# A minibinder for an AraC-type arabinose-binding/dimerisation domain

The target is a bacterial AraC-type arabinose-binding/dimerisation domain-containing protein.

Target sequence: MAEKRIDQQARDVDIGKAHIAIGVEHRGKLEAPAKDSVAEHDLVSEVYYIMSGGATLVLGPEITNMQRRPATAETVRLFNGPGNNGTEIKNGKTYDLKPGDMVIIPAGTGHWFTKIDDHISYVMVRIDPDKVTPLMDEEASKKWLATPRNPEAPRAQ

Starting binder sequence: GSLARFFRALFEILKAIEKQLEENFDEEEFEKALEELEALLAAGLIFFELPKEPAVLFFKLKKNGKLSAEPLEESLSDPEIEEIDKELEEFFKR

Predicted complex (target, then binder):
Amino acid sequence: MAEKRIDQQARDVDIGKAHIAIGVEHRGKLEAPAKDSVAEHDLVSEVYYIMSGGATLVLGPEITNMQRRPATAETVRLFNGPGNNGTEIKNGKTYDLKPGDMVIIPAGTGHWFTKIDDHISYVMVRIDPDKVTPLMDEEASKKWLATPRNPEAPRAQ
Amino acid sequence: GSLARFFRALFEILKAIEKQLEENFDEEEFEKALEELEALLAAGLIFFELPKEPAVLFFKLKKNGKLSAEPLEESLSDPEIEEIDKELEEFFKR
């Protein structure tokens, strides 16, 4: 069964030094890493705060078989900025995340969920100091979410 | 130090957001928590850059009910930490 993932941005704001996006992520059960599921974002950093469940996360800069995300992809244009996917992380550090943990993932760092026993839910803060992602104001966000195509099943990064 | 206060404030705000998402949702309190998070990040990011290496912070609740943050690995040098602490102390003087 394919993994269900939800990526909902609650707020986008310009704080002067950066664009900040605040959202909630949910990932379902994952018995083994999905194909080419290592993710890396060139310019956007992420902070997770784990609310429930747990997961095994691998972090590190050495990504094998990197493939560039198309500049035209919606996630690249709106949320993550330029970046790559890949097959594995070499020499990475492995963390077993649990509620209450806070994860800081600097831009350029590969991140790789390799196992989720049941689910993991977390607050995500995207930090974009180069302002490569747009701000979606409240009216535009409501309109975008209300469009029949808004119930996304976005792919894992 | 001020860095410890920053991470404690960040944890408390994220915990408040969690509570609103999992329990009796109150839109006004949720929006207040989001505004506090924005303000805290703006203050913190004015004075320091995120570390170049990944970091995972575990928060432990001690028997006395207080939180402590334990970085899994050192990601900043001692001088960098001291500079950040000094700048955060100045920012939080209000």

Every structure and outcome here is a computed prediction, and none comes from measurement.

## The helices

Trial 1 makes the change L34→K in helix 2 of the binder, and the predicted interface is plausibly less stable. Lysine puts a charge where leucine offers only hydrocarbon, but neither version can be placed reliably on the target, so no contact explains the result. The starting design is kept.

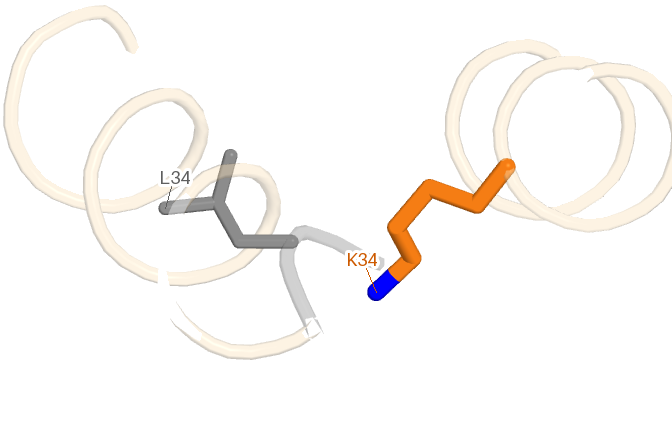
The binder change L34→K, with the old side chain in gray overlaid on the new in orange; target residues, blue in other close-ups, are too distant to appear. Here and below, any dashes link polar atoms that lie close in one sampled model; a bond that most other predictions lack is treated as absent in the text.

Trial 2 tries L37→I in the same helix, and the model suggests that affinity is lower than before. The binder's placement is again uncertain with either residue. Isoleucine branches next to the backbone and generally suits a helix less well than leucine, which may be the cost. L37 stays.

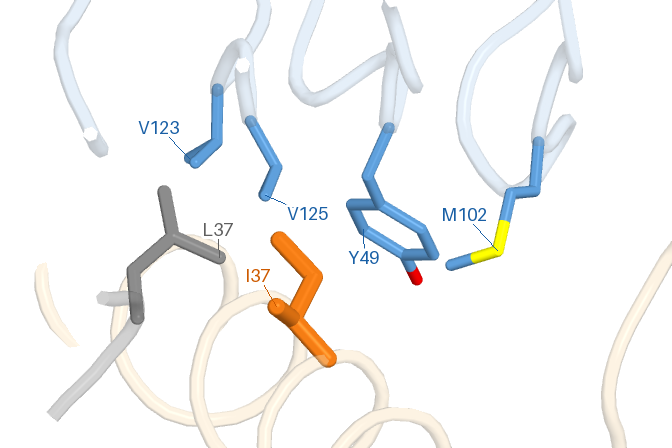
The binder change L37→I, overlaid on the new pose, with target residues Y49, M102, V123 and V125.

Trial 3 introduces E18→L in helix 1, which probably impairs binding in the model. The change replaces a charged side chain that can accept hydrogen bonds with a nonpolar one. Without a dependable structure of either complex, the cause remains open, and E18 is retained.

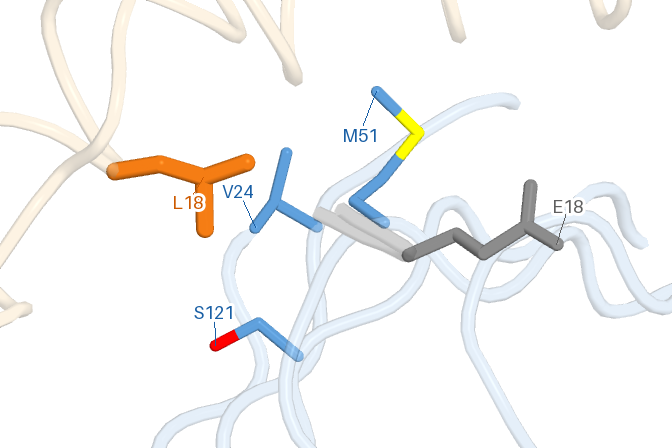
The binder change E18→L, overlaid on the new pose, with target residues V24, M51 and S121.

## The loop after helix 2 and the strand

Trial 4 places E53→P in the loop between helix 2 and the binder's strand, and the predicted interface is plausibly far more stable. The binder, previously without a clear position, now settles on the target with P53 just grazing target A107 and T109. So light a contact seems unlikely to account for the gain. Proline restricts the backbone and may hold the loop in a shape suited to docking, although removing the glutamate's charge could also help. This variant becomes the best design so far.

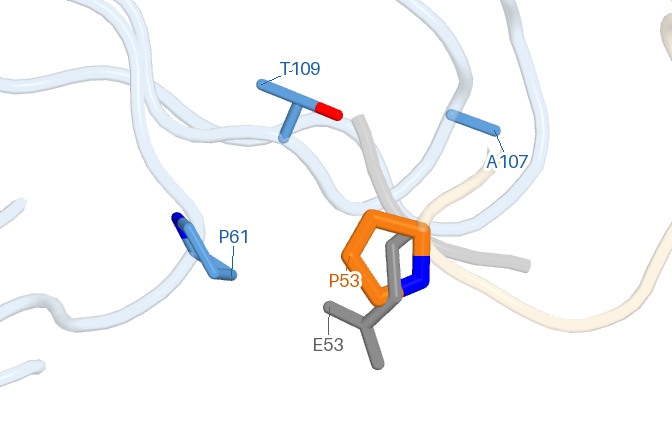
The binder change E53→P, overlaid on the new pose, with target residues P61, A107 and T109.

Trial 5 makes F59→K in the strand, and the model suggests much lower affinity. Binder F59 forms a backbone-to-backbone hydrogen bond with target M102 and rests against target M102 and I104. With lysine, the complex is no longer well defined. Lysine could make the same backbone bond, so the likely problem is the exchange of an aromatic ring for a charge on a nonpolar surface. F59 is kept.

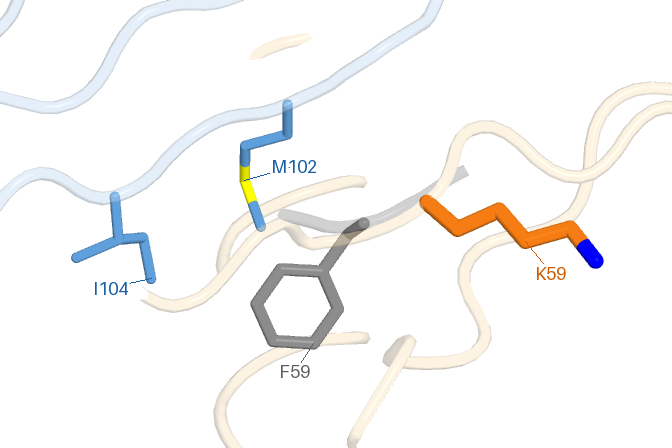
The binder change F59→K with target residues M102 and I104.

## The face of helix 2

Trial 6 combines E31→I and A42→F, a pair predicted to impair binding severely. In the best design so far, binder E31 forms a salt bridge with target R11, and binder A42 brushes target I15. The variant has no reliable docking position. Isoleucine cannot pair with arginine's charge, and phenylalanine may be too bulky for alanine's place, but the trial cannot separate these effects. Both changes are dropped.

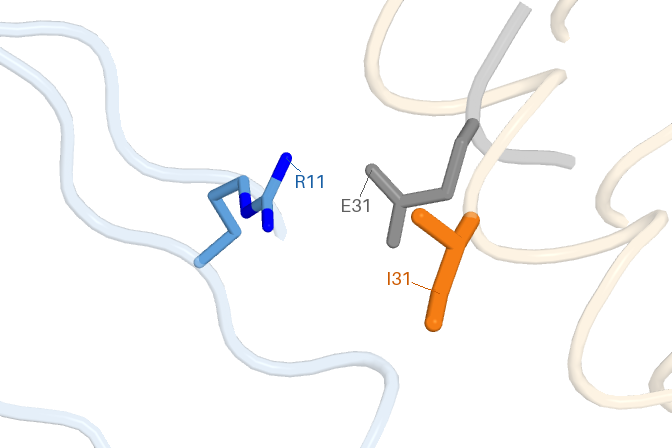
The binder change E31→I with target residue R11.

Trial 7 pairs L41→W with A42→K, after which the modelled interface is plausibly much less stable. Binder L41 lies against target I20 and I127, and A42 is at the edge of target I15, so both face nonpolar side chains. After the changes, the binder's position becomes uncertain. The larger ring, the new charge or both could be responsible, and neither change is carried forward.

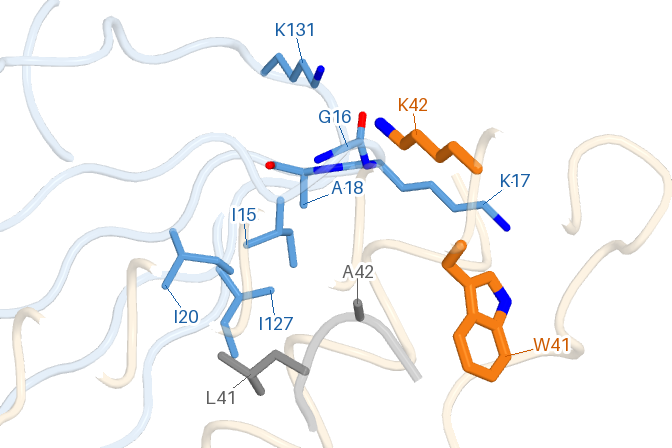
The binder changes L41→W and A42→K, overlaid on the earlier pose, with target residues including I15, K17, I20 and I127.

## The loops and helix 2

Trial 8 makes V56→L just before the strand, and the model suggests that this leaves affinity far lower. Valine makes only glancing contact with target I104, whereas leucine lies against target P106, and the binder shifts. Binder F30 gains contact with target L145, while binder E22 loses its contact with target M51. The longer side chain may not fit the earlier arrangement, which would explain how one extra carbon has such distant effects. V56 stays.

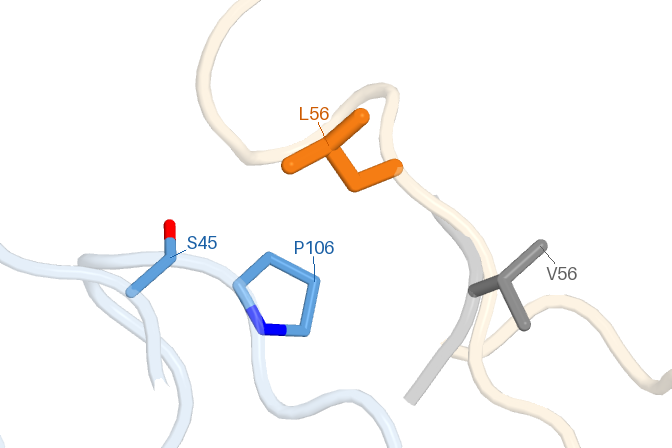
The binder change V56→L, overlaid on the new pose, with target residues S45 and P106.

Trial 9 tests E31→D in helix 2, which in the prediction probably impairs binding greatly. Aspartate keeps the salt bridge to target R11, and binder L72 even gains contact with target K93, so the contacts do not explain the loss. The shorter side chain may reach the arginine with poorer geometry, and aspartate is also less favorable in a helix. E31 is retained.

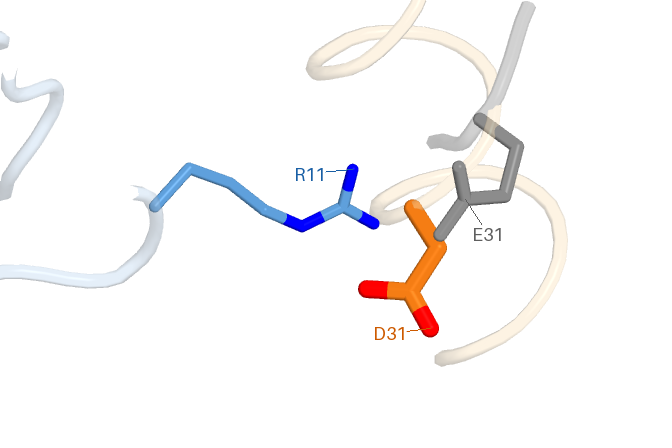
The binder change E31→D, overlaid on the new pose, with target residue R11.

Trial 10 puts S68→E in the loop beyond the strand, and the computed interface is plausibly as stable as before. Neither serine nor glutamate makes lasting contact with the target, so the added charge presumably has little to act on. The best design so far keeps S68.

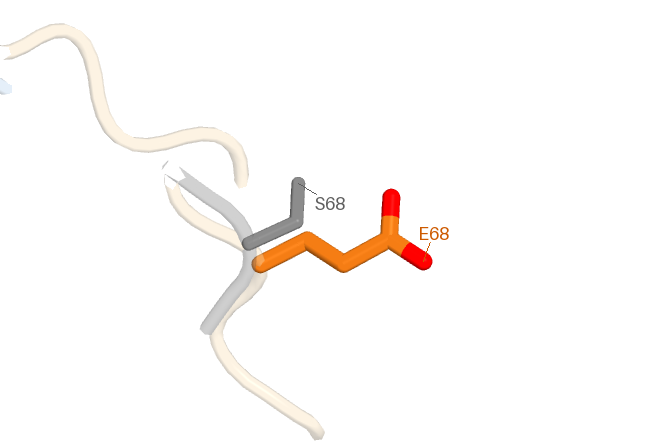
The binder change S68→E, with no target residue near enough to be drawn.

Trial 11 returns to helix 2 with L34→V, and the model suggests that affinity stays about where it was. Leucine touches target R11 and I22. Valine keeps I22 but not R11, while binder L37 picks up target V125, perhaps in compensation. Together with trial 1, this suggests that the position tolerates a smaller nonpolar residue better than a charged one, although the lysine trial lacks P53. The change is not adopted.

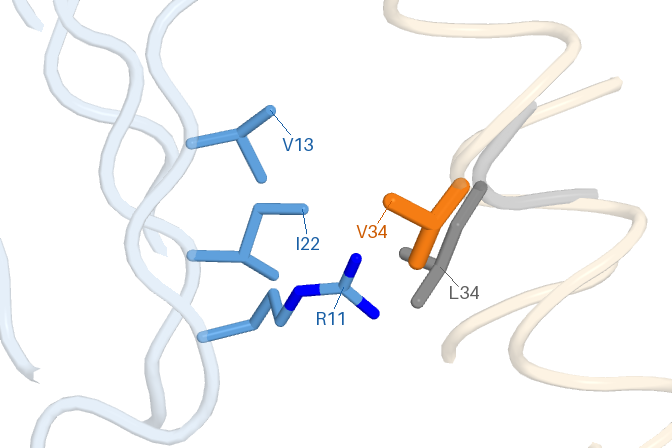
The binder change L34→V with target residues R11, V13 and I22.

## Where the helices and strand meet the target's strands

Trial 12 introduces F7→P in helix 1, a change expected to weaken binding sharply. Phenylalanine sits against target I104, whereas proline only skims target M102, and binder P54 loses contact with target P106. Proline removes the aromatic surface and lacks the backbone NH used in helical hydrogen bonding. A residue that suits the loop at position 53 may therefore disturb both packing and helix here. F7 stays.

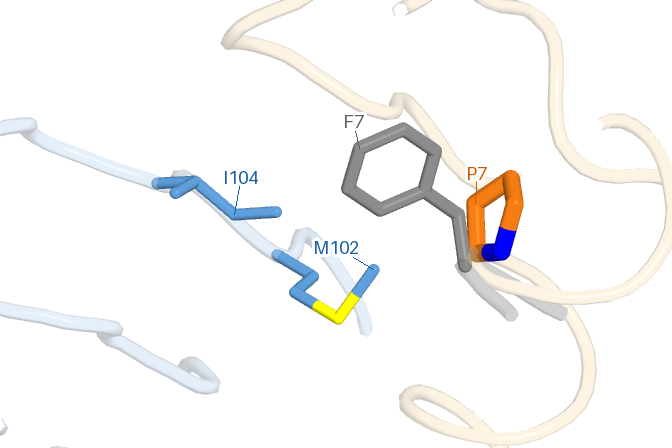
The binder change F7→P with target residues M102 and I104.

Trial 13 makes L57→E in the strand, and the predicted interface is plausibly far less stable. The backbone hydrogen bond between binder L57 and target I104 gives way to faint contacts with target M102 and I104. The binder shifts, its F58 leaving target L97 and its F59 no longer packing against target M102. A new salt bridge from binder E38 to target R11 does not make up the difference. A charge in these nonpolar surroundings seems to disrupt the strand pairing, and L57 is kept.

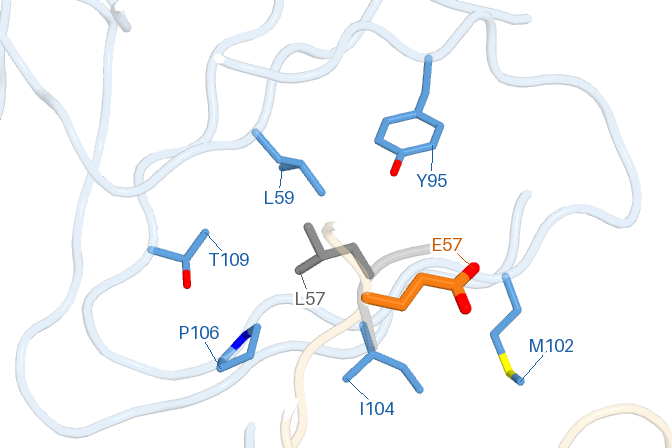
The binder change L57→E with target residues including Y95, M102, I104 and P106.

Trial 14 tests L41→W alone, and the model suggests much lower affinity. Leucine fits against target I20 and I127, but with tryptophan the binder cannot be placed with confidence, possibly because the ring is too large. This change is thus enough to produce a loss like that in trial 7, though the effect of A42→K alone remains unknown. L41 stays.

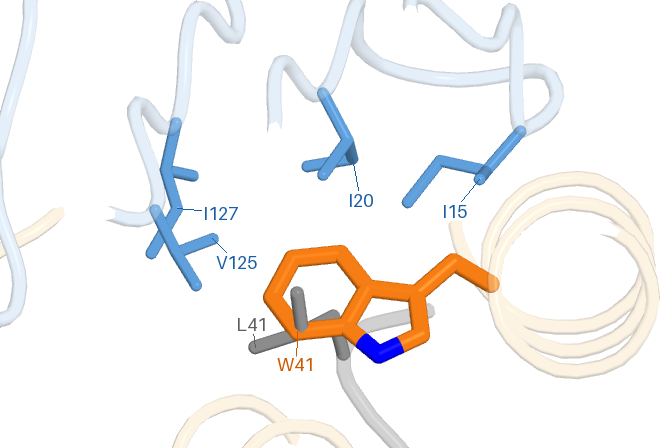
The binder change L41→W, overlaid on the earlier pose, with target residues I15, I20, V125 and I127.

## The loops flanking the strand

Trial 15 combines P51→L and A55→G, which together probably improve binding in the model. Binder P51 has no persistent target contact, while leucine there reaches target P106. Position 55 touches that same proline only lightly as either alanine or glycine. Binder P54 trades target P106 for target P61, binder F47 gains target I104, and binder E38 forms a salt bridge with target R11, while binder L41 loses target I127. Leucine may supply useful nonpolar surface as glycine lets the loop adjust, but neither can be credited separately. Both join P53 in the best design so far.

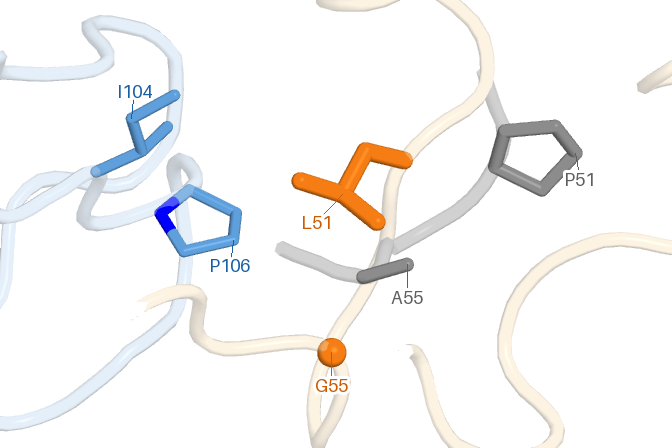
The binder changes P51→L and A55→G, overlaid on the new pose, with target residues I104 and P106.

Trial 16 makes E70→P in the loop beyond the strand, and the predicted interface is plausibly more stable. Glutamate grazes target Y95, and proline has no consistent partner. Elsewhere, binder L61 comes to rest on target G100 and makes a backbone hydrogen bond to target D101, while binder K60 loses its salt bridge to that aspartate. The benefit appears indirect, perhaps from a stiffer loop seating the end of the strand differently. The change is kept.

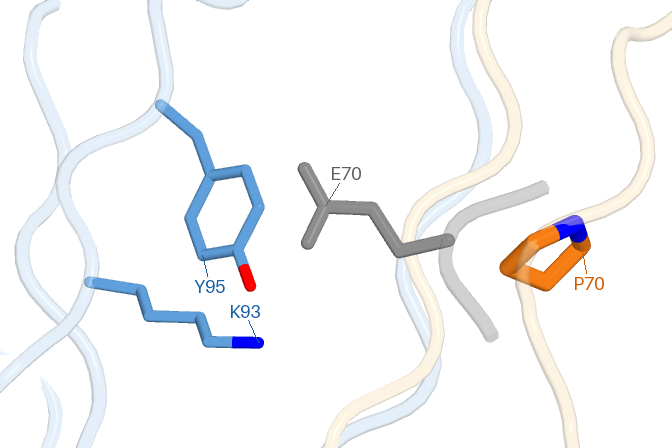
The binder change E70→P with target residues K93 and Y95.

## The whole interface

The best design overall carries P51→L, E53→P, A55→G and E70→P. It has a confidently modelled interface and is predicted to bind far better than the starting design.

Final binder sequence: GSLARFFRALFEILKAIEKQLEENFDEEEFEKALEELEALLAAGLIFFELLKPPGVLFFKLKKNGKLSAPPLEESLSDPEIEEIDKELEEFFKR

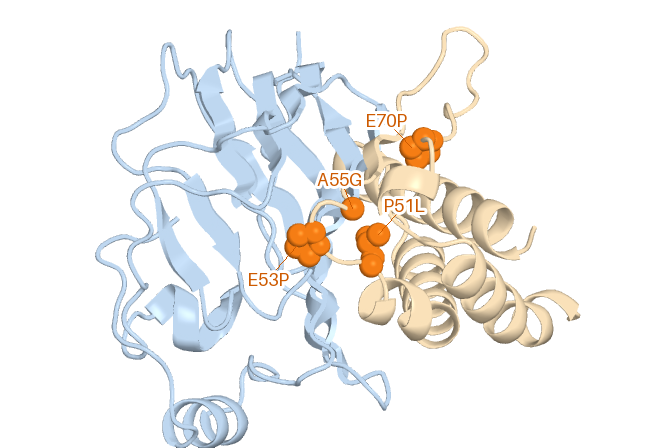
The final complex, with the target in pale blue, the binder in pale orange and the side chains changed from the start as orange spheres.

The predictions favor a binder that pairs a strand with the target and surrounds it with nonpolar side chains. Binder L57 and F59 bond to the backbones of target I104 and M102, respectively, and binder F58 covers target Y95, L97 and V103. From the helices, aromatic F7 and F47 meet target I104, while L10 and F11 meet target M102. Binder E18 hydrogen-bonds to target Y49, which may be why glutamate is preferred to leucine there.

Along helix 2, the predictions favor glutamate at 31 opposite target R11, leucine or valine at 34 and leucine at 37 against target I22, and leucine at 41 against target I20. In the binder's loops, they favor proline at 53 and 70, valine at 56, and leucine at 51 together with glycine at 55. They argue against charges at binder positions 34, 57 and 59, extra bulk at 41 and 56, isoleucine at 37, a shorter acid at 31, and proline in place of the helical F7.